A binder for this site on a short-chain dehydrogenase/reductase (SDR) from Leotiomyceta had to cover aromatic and methionine side chains, many on loops, while satisfying the charged groups and exposed backbone between them.

Target sequence: MPSAETYVTYHRQTYPYIDPSQPRLSCAGKGVLVTGGGYGIGKGIARSFAKAGASNVILVGRTRSLLESTKAELEAEFPSTKVHVFAADVTNATAVNEVFAAAAVSIGPVDIVINNAAFLPAISAIQDADLKDWWRGFEVNVLGTATVTQAFLRTKQAGRRGTVININTSVAHYGVFPTYSSYTASKMAALRMTECFQAENPDVRFVSLQPGGVDTQMYAKFHMPEDYAMTDIQLPSDTCVWLASDEADFLAGRFVWTNWDAKELIERKENIVAHKELTSMLKPIEGDLY

Starting 81-residue minibinder: MPFEDLSPEEQADELRKALRHSPEGDEAVKLLVAAAKVQVEKMKNAKTEEEYQRAKAVHDRVIEQLRPFLSDEEMRKRGLI

Computed backbone of the complex, before any changes:
């Protein structure tokens, strides 16, 4: 039978090993910044870091009311976490720099950055695409990611470990999808940027994360098959906490699917490192060319 | 019942289920169904034969990519074809 086999055990629900409440996954004393943190996957990620005991969670997004609502919910549920909101567009370098400056002056160090803000352009073949809309995929997914990452790196305190998790998609590196050229190309660019940023910054962990097919989209639940299995939002949310832990250090510069069992990835650590698994390559080229 | 004892149509249905439950189907089916619906709406709203044929050409490509995951019957029930 074809390709039903998975790399490791494949989850669509969270599981005990990555439960953020465990002492070994604690984020006590840490600051976490989440872009697109007012709803959907970003809100879920912020909740998991609060559950892990993060001292400060900073939410960045365009819609202040969604950010304030998420802040109220998280502070009520997790009183040891202080939540801070900034209405800012990730493509606006001045606004983003002001967020990180405010963090440095009045909030506390940011240790973990989640680049979750993204834009899916209109579903359109390139012949029919509005190129301004098409290009907005690159502005948000590429420029926005670079802007936030640059601001983080310029303000990060020496001696503190940094983690940057870039929320990506499997369709950046897997399959070919008509009508999605901006989304898939911009996410592939973000994947390559993550690899480059890691090479430049050995003291910061950069990881790309595919969060799975999460059913949180406000638009068009297009007539899915009745047996289609969605990924629960808690899975990528808890995975981010695990990816920020010391256990995930071997994944620096790599692309991870939230669905892959974390314990089994650890068991594959020697293979992953030795064979440069989970990094981008053009078939059939494998390993070092040198 | 063993796979080889199923009828050809039953075997095809089992293969489709396996693929849409696999990593290959996780995001693929969602994206392709969305793309197909967009093209159906474009064909319905086309004001010229050229507009219709452009939307149909894209729709045909998307439907071919959906066939490993969904039967024609399943696609018709969902308004995709």
């Amino acid at each position: 039978m074809p390709s039903a086999e998975t790399y490791v055990t494949y989850h669509r629900q969270t599981y005990p090993y990555i439960d953020p409440s465990q002492p070994r996954l604690s984020c006590a004393g840490k600051g976490v910044l989440v872009t697109g943190g007012g709803y959907g996957i970003g809100k879920g990620i912020a909740r998991s870091f609060a559950k892990a005991g993060a001292s400060n969670v900073i939410l960045v997004g365009r819609t202040r009311s969604l950010l304030e609502s998420t802040k109220a919910e998280l502070e009520a549920e997790f009183p040891s976490t202080k939540v801070h909101v900034f209405a800012a567009d990730v493509t606006n370098a001045t606004a983003v720099n002001e967020v990180f400056a405010a963090a440095a002056v009045s909030i506390g160090p940011v240790d973990i950055v989640i680049n979750n803000a993204a834009f899916l352009p209109a579903i359109s073949a390139i012949q029919d695409a509005d190129l301004k809309d098409w290009w907005r995929g690159f502005e948000v997914n590429v420029l926005g990611t670079a802007t936030v990452t640059q601001a983080f790196l310029r303000t990060k305190q020496a001696g503190r470990r940094g983690t940057v998790i870039n929320i990506n998609t499997s369709v950046a590196h897997y399959g070919v999808f008509p009508t999605y050229s901006s989304y898939t190309a911009s996410k592939m660019a973000a994947l390559r940027m993550t690899e480059c940023f890691q090479a430049e910054n050995p003291d910061v962990r950069f990881v790309s994360l595919q969060p799975g097919g999460v059913d949180t989209q406000m638009y068009a639940k297009f007539h899915m098959p009745e047996d289609y299995a969605m990924t629960d939002i808690q899975l990528p949310s808890d995975t981010c906490v695990w990816l920020a832990s010391d256990e995930a250090d071997f994944l620096a510069g790599r692309f991870v699917w939230t669905n892959w069992d974390a314990k089994e990835l650890i068991e594959r650590k020697e293979n992953i490192v030795a064979h440069k698994e989970l990094t981008s390559m053009l078939k059939p080229i494998e390993g070092d060319l040198y | 019942m063993p796979f080889e004892d199923l009828s050809p149509e039953e075997q095809a249905d089992e293969l489709r289920k396996a693929l849409r439950h696999s990593p290959e189907g996780d995001e693929a089916v969602k994206l392709l169904v969305a793309a197909a619906k967009v093209q159906v709406e474009k064909m319905k709203n086309a004001k010229t034969e050229e507009e219709y044929q452009r939307a149909k050409a894209v729709h045909d490509r998307v439907i071919e990519q959906l066939r490993p995951f969904l039967s024609d019957e399943e696609m018709r029930k969902r308004g995709l074809i």

The binder's second helix ran through the site, flanked by the other helices and a connecting loop. Each round mutated the parent sequence, meaning the best design so far. All structures and outcomes described here were computed from models of the interface, not measured.

## Round 1: P23Y/L32R

P23Y/L32R was predicted to be tolerated, without benefit, and was not kept. In the binder's loop, Y23 retained proline's contacts with target Y10 and W257 and exchanged T6 for A4 and Y174. On helix 2, R32 still lay against target F177 and added a hydrogen bond to the V176 backbone. Neither mutation was tested alone.

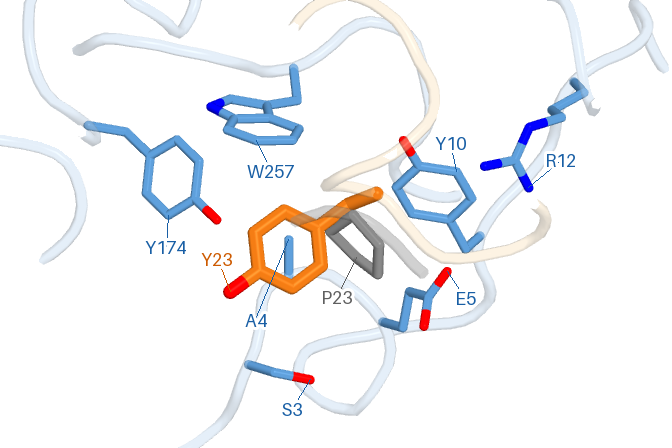
P23Y near target Y10, Y174 and W257, with the old side chain gray, the new one orange and target residues blue. Throughout, dashed lines are the polar contacts of just the one model drawn; some don't hold up in repeat predictions, and the text doesn't count them.

## Round 2: A34E

A34E left predicted binding about the same and was dropped. The helix 2 alanine had rested against target F222, whereas glutamate only grazed I123 and Y180, finding no evident partner for its charge.

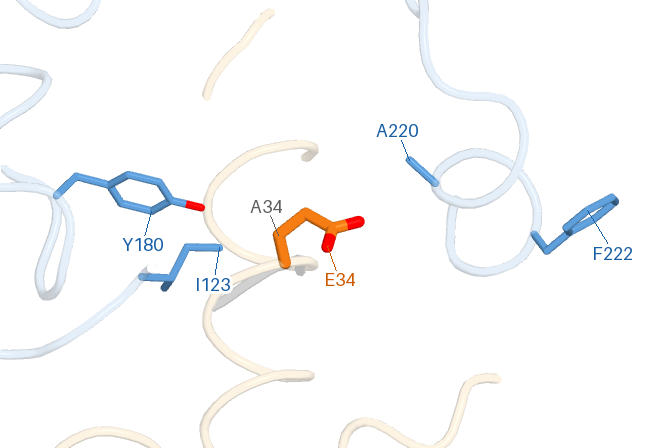
A34E with target I123, Y180 and F222.

## Round 3: R78M

With R78M, predicted binding was stronger, and the mutation entered the parent sequence. On helix 4, arginine had touched target P225 and hydrogen-bonded to the M224 backbone. Methionine instead settled against F222 and M224, suggesting that this greasy patch preferred a nonpolar partner. Binder K30 also shifted from target M224 to M218.

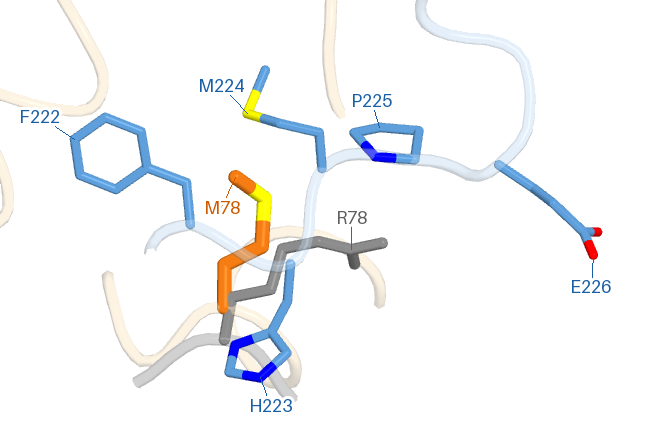
R78M with target F222, M224 and P225.

## Round 4: L15R

L15R was predicted to be advantageous and was kept. Both side chains, on helix 1, merely brushed target P2, so local contacts did not explain the gain. Elsewhere, binder K17 met target D227, and binder E27 gained contact with target V171 while losing its hydrogen bonds to S170.

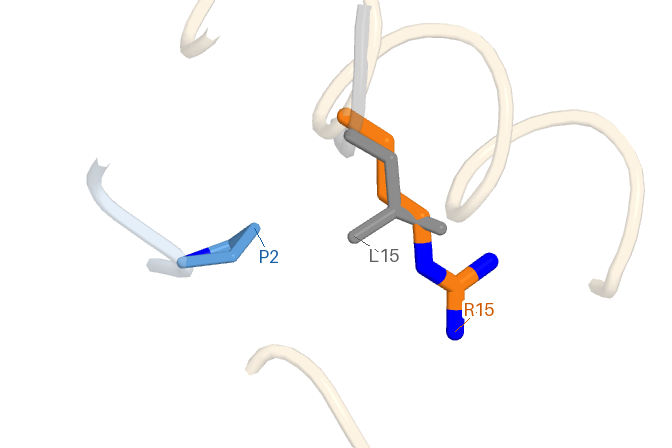
L15R beside target P2.

## Round 5: E14K

E14K made no appreciable difference to predicted binding and was not retained. Glutamate on helix 1 had leaned on target P2, while lysine scarcely reached M1. The target's N-terminus seemed indifferent to this charge reversal.

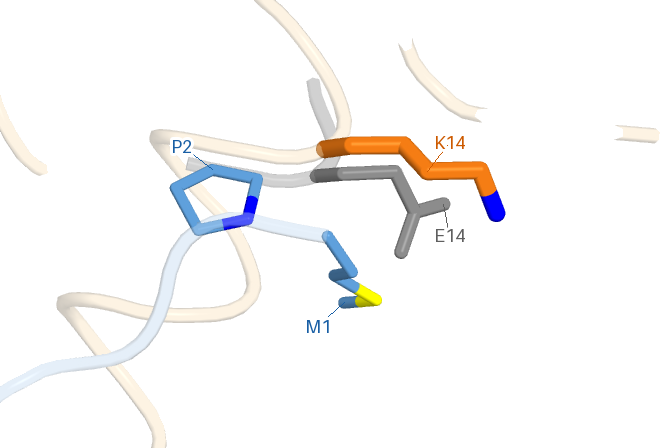
E14K with target M1 and P2.

## Round 6: E24S

E24S was predicted to be tolerated, leaving the parent sequence unchanged. The loop glutamate had lain against target Y174, and serine hydrogen-bonded to both Y174 and E5. Such bonds may have done little more than replace bonds to water.

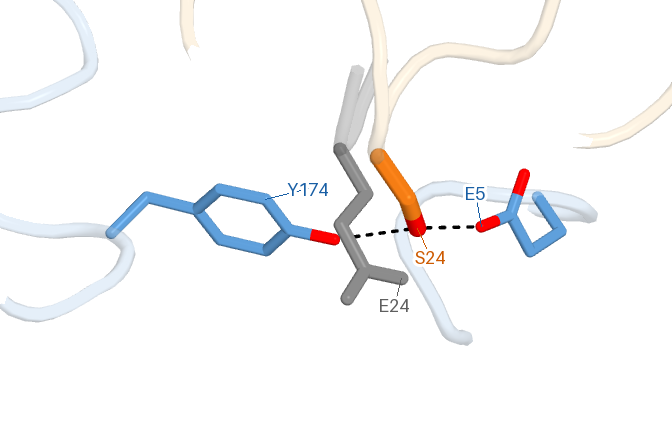
E24S with target E5 and Y174.

## Round 7: E27Q

The E27Q variant was expected to bind about as well as the parent sequence and was set aside. On helix 2, glutamine preserved the hydrogen bond to target T169 and the contact with V171, adding a bond to Q210. The negative charge therefore appeared dispensable.

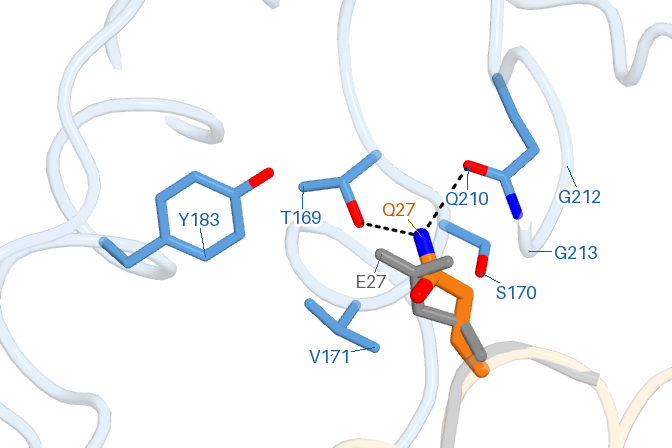
E27Q with target T169, V171 and Q210.

## Round 8: A18E

A18E was predicted to be neutral and was not kept. Alanine on helix 1 had touched target S3, while glutamate found no lasting partner, implying that the original contact contributed little.

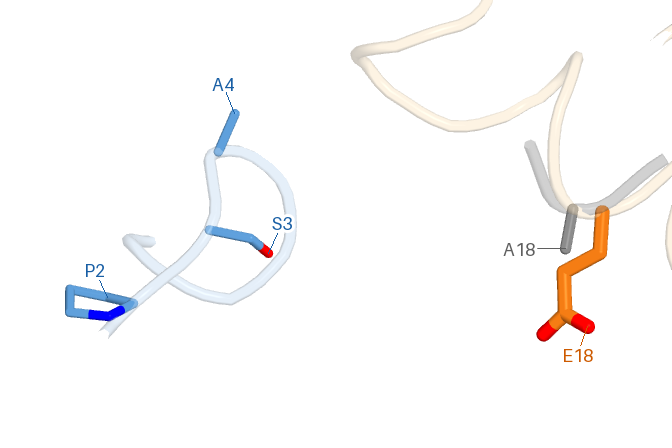
A18E near target P2, S3 and A4.

## Round 9: L31M

Predicted binding held level with L31M, so leucine stayed. Both residues fitted against target V171 and Y180 from helix 2 and bonded to Y180 through their backbone. Methionine also reached Y183, but its greater flexibility may have offset that contact.

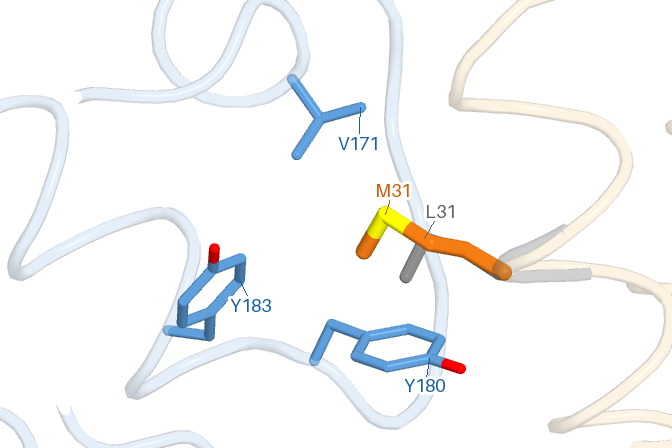
L31M with target V171, Y180 and Y183.

## Round 10: K30L/V58I

K30L/V58I was expected to give a stronger binder, and both mutations were carried forward. Lysine on helix 2 had contacted target M218, whereas leucine nestled among G213, Y219, F222, M224, Y228 and M230. On helix 3, position 58 remained only lightly engaged with target A125 and T179, now also skimming P178.

Filling an aromatic and methionine-rich pocket without burying a charge was a plausible explanation, although the pairing prevented crediting either mutation alone. Nearby, binder S22 took over from H21 in making a backbone hydrogen bond to target R12.

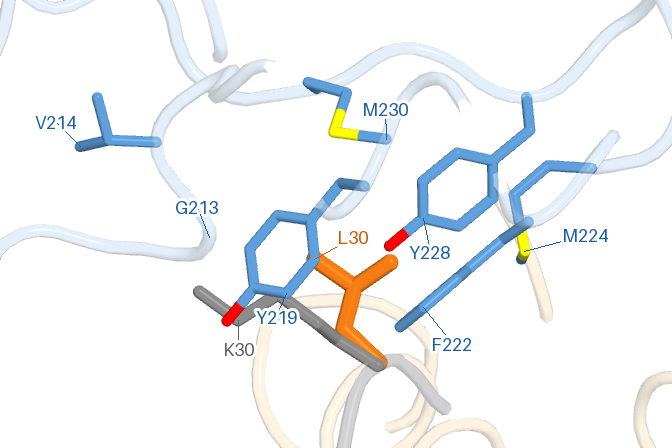
K30L with target Y219, F222, M224, Y228 and M230.

## Round 11: K37R

K37R was predicted to be tolerated but brought no gain and was dropped. Arginine kept this helix 2 position against target F222 and added a hydrogen bond to the K221 backbone, perhaps too exposed to matter.

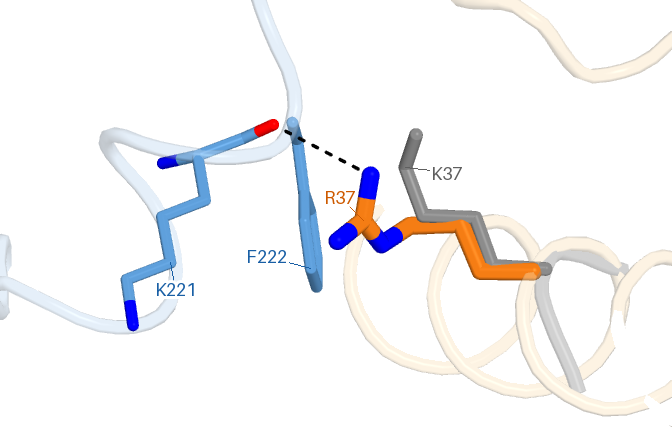
K37R beside target K221 and F222.

## Round 12: H21N

Predicted binding was stronger with H21N, which joined the parent sequence. At the end of helix 1, histidine had hydrogen-bonded to the side chain and backbone of target D227. Asparagine preserved those bonds, added the A229 backbone, and restored the bond from its own backbone to target R12. The compact amide probably fitted this loop's polar groups better than the ring had.

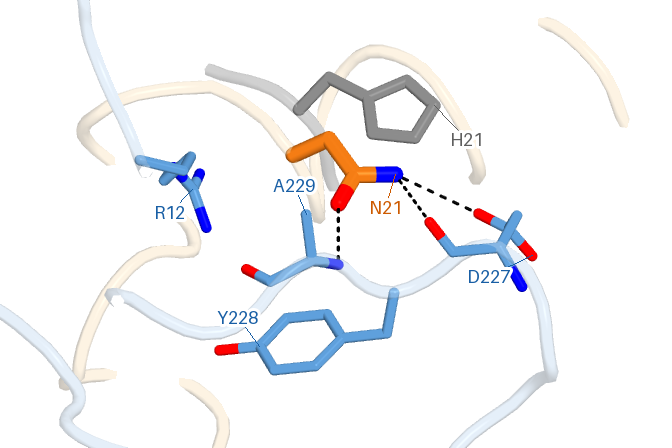
H21N with target R12, D227 and A229.

## Round 13: K42V

K42V left predicted binding essentially unchanged and was not adopted. Lysine on helix 2 had made only glancing contact with target I123, S124 and D128, and valine made none consistently. There was apparently little to lose.

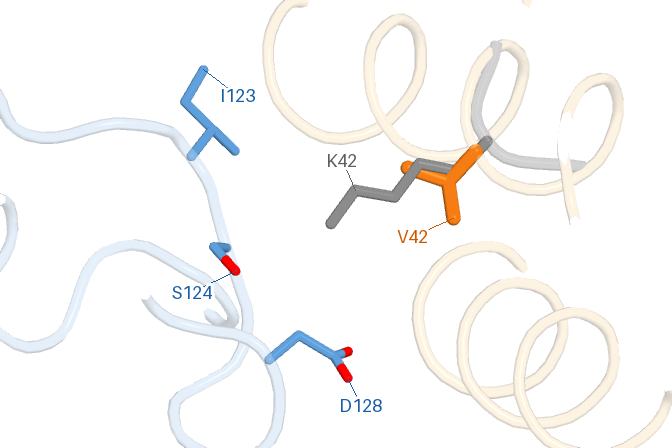
K42V near target I123, S124 and D128.

## Round 14: A35L

A35L was predicted to be damaging and was rejected. Alanine on helix 2 had sat just within reach of target I123, P178, T179 and Y180, and leucine pressed against them all. Binder I58 gained contact with target T179, but binder Q65 lost its hydrogen bond to the V176 backbone. The added bulk may have crowded this target loop, showing that more contact need not mean a better fit.

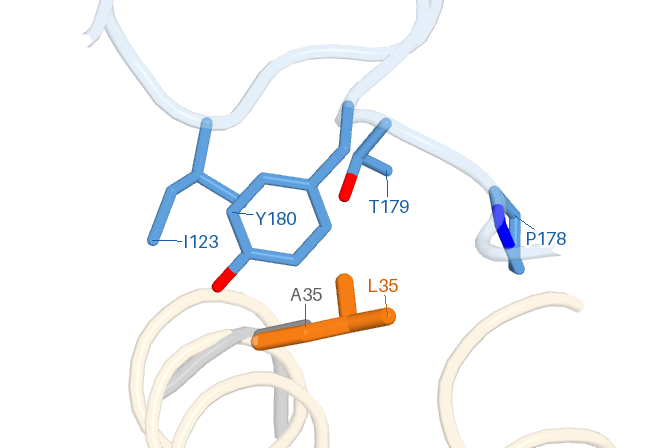
A35L with target I123, P178, T179 and Y180.

## Round 15: E24Y

The E24Y variant was expected to be a stronger binder and was kept. The loop glutamate by then only grazed target Y174, whereas tyrosine lay against both Y174 and W257. Since serine had brought no gain in an earlier parent sequence, aromatic packing seemed a likelier cause than removal of the charge. Binder E27 also gained a hydrogen bond to target Y183, and binder E14 met target M1 and P2.

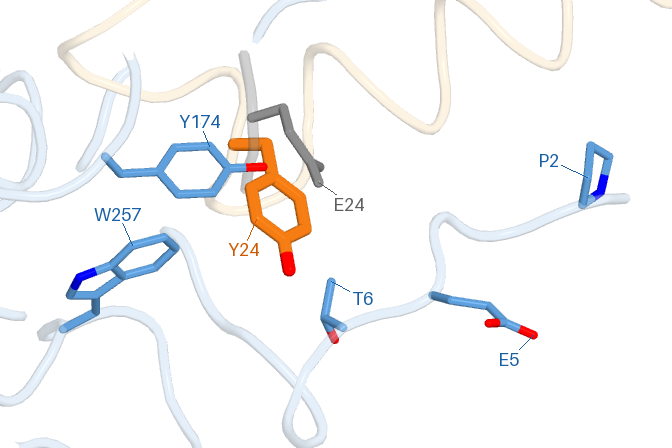
E24Y with target Y174 and W257.

## The resulting design

The best design combined L15R/H21N/E24Y/K30L/V58I/R78M. Its predicted binding was far stronger than that of the starting design, and its interface was modelled with confidence.

Final sequence: MPFEDLSPEEQADERRKALRNSPYGDEAVLLLVAAAKVQVEKMKNAKTEEEYQRAKAIHDRVIEQLRPFLSDEEMRKMGLI

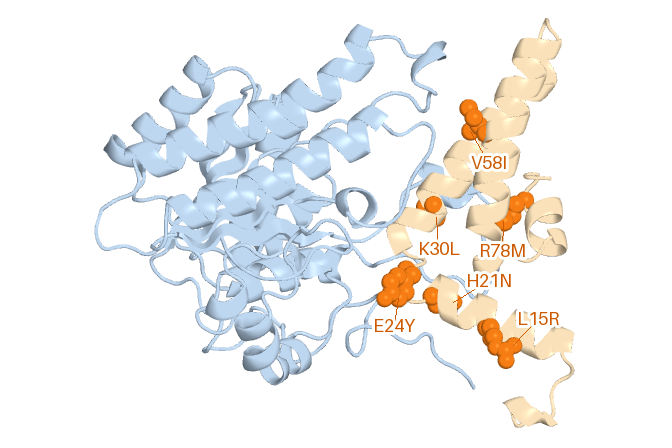
The final complex, with the target pale blue, the binder pale orange and the mutated side chains as orange spheres.

## What this target wanted

The predictions favored nonpolar side chains around target F222 and M224: methionine at binder position 78 and leucine at 30, the latter tested only alongside I58. They also favored an aromatic ring at 24 against target Y174 and W257, and a small amide at 21 for the backbone of target D227 and A229. Arginine at 15 was preferred for unclear reasons.

Helix 2 carried much of the remaining interface. Binder D26, never mutated, formed a salt bridge with target R12 within a network of hydrogen bonds. Position 27 accepted glutamate or glutamine as a partner for target T169, and position 31 accepted leucine or methionine against V171 and Y180.

The predictions argued against bulk at binder position 35, where alanine outperformed leucine. They offered no reward for new charges at 18 or 34, or for the extra hydrogen bonds made by serine at 24 and arginine at 37.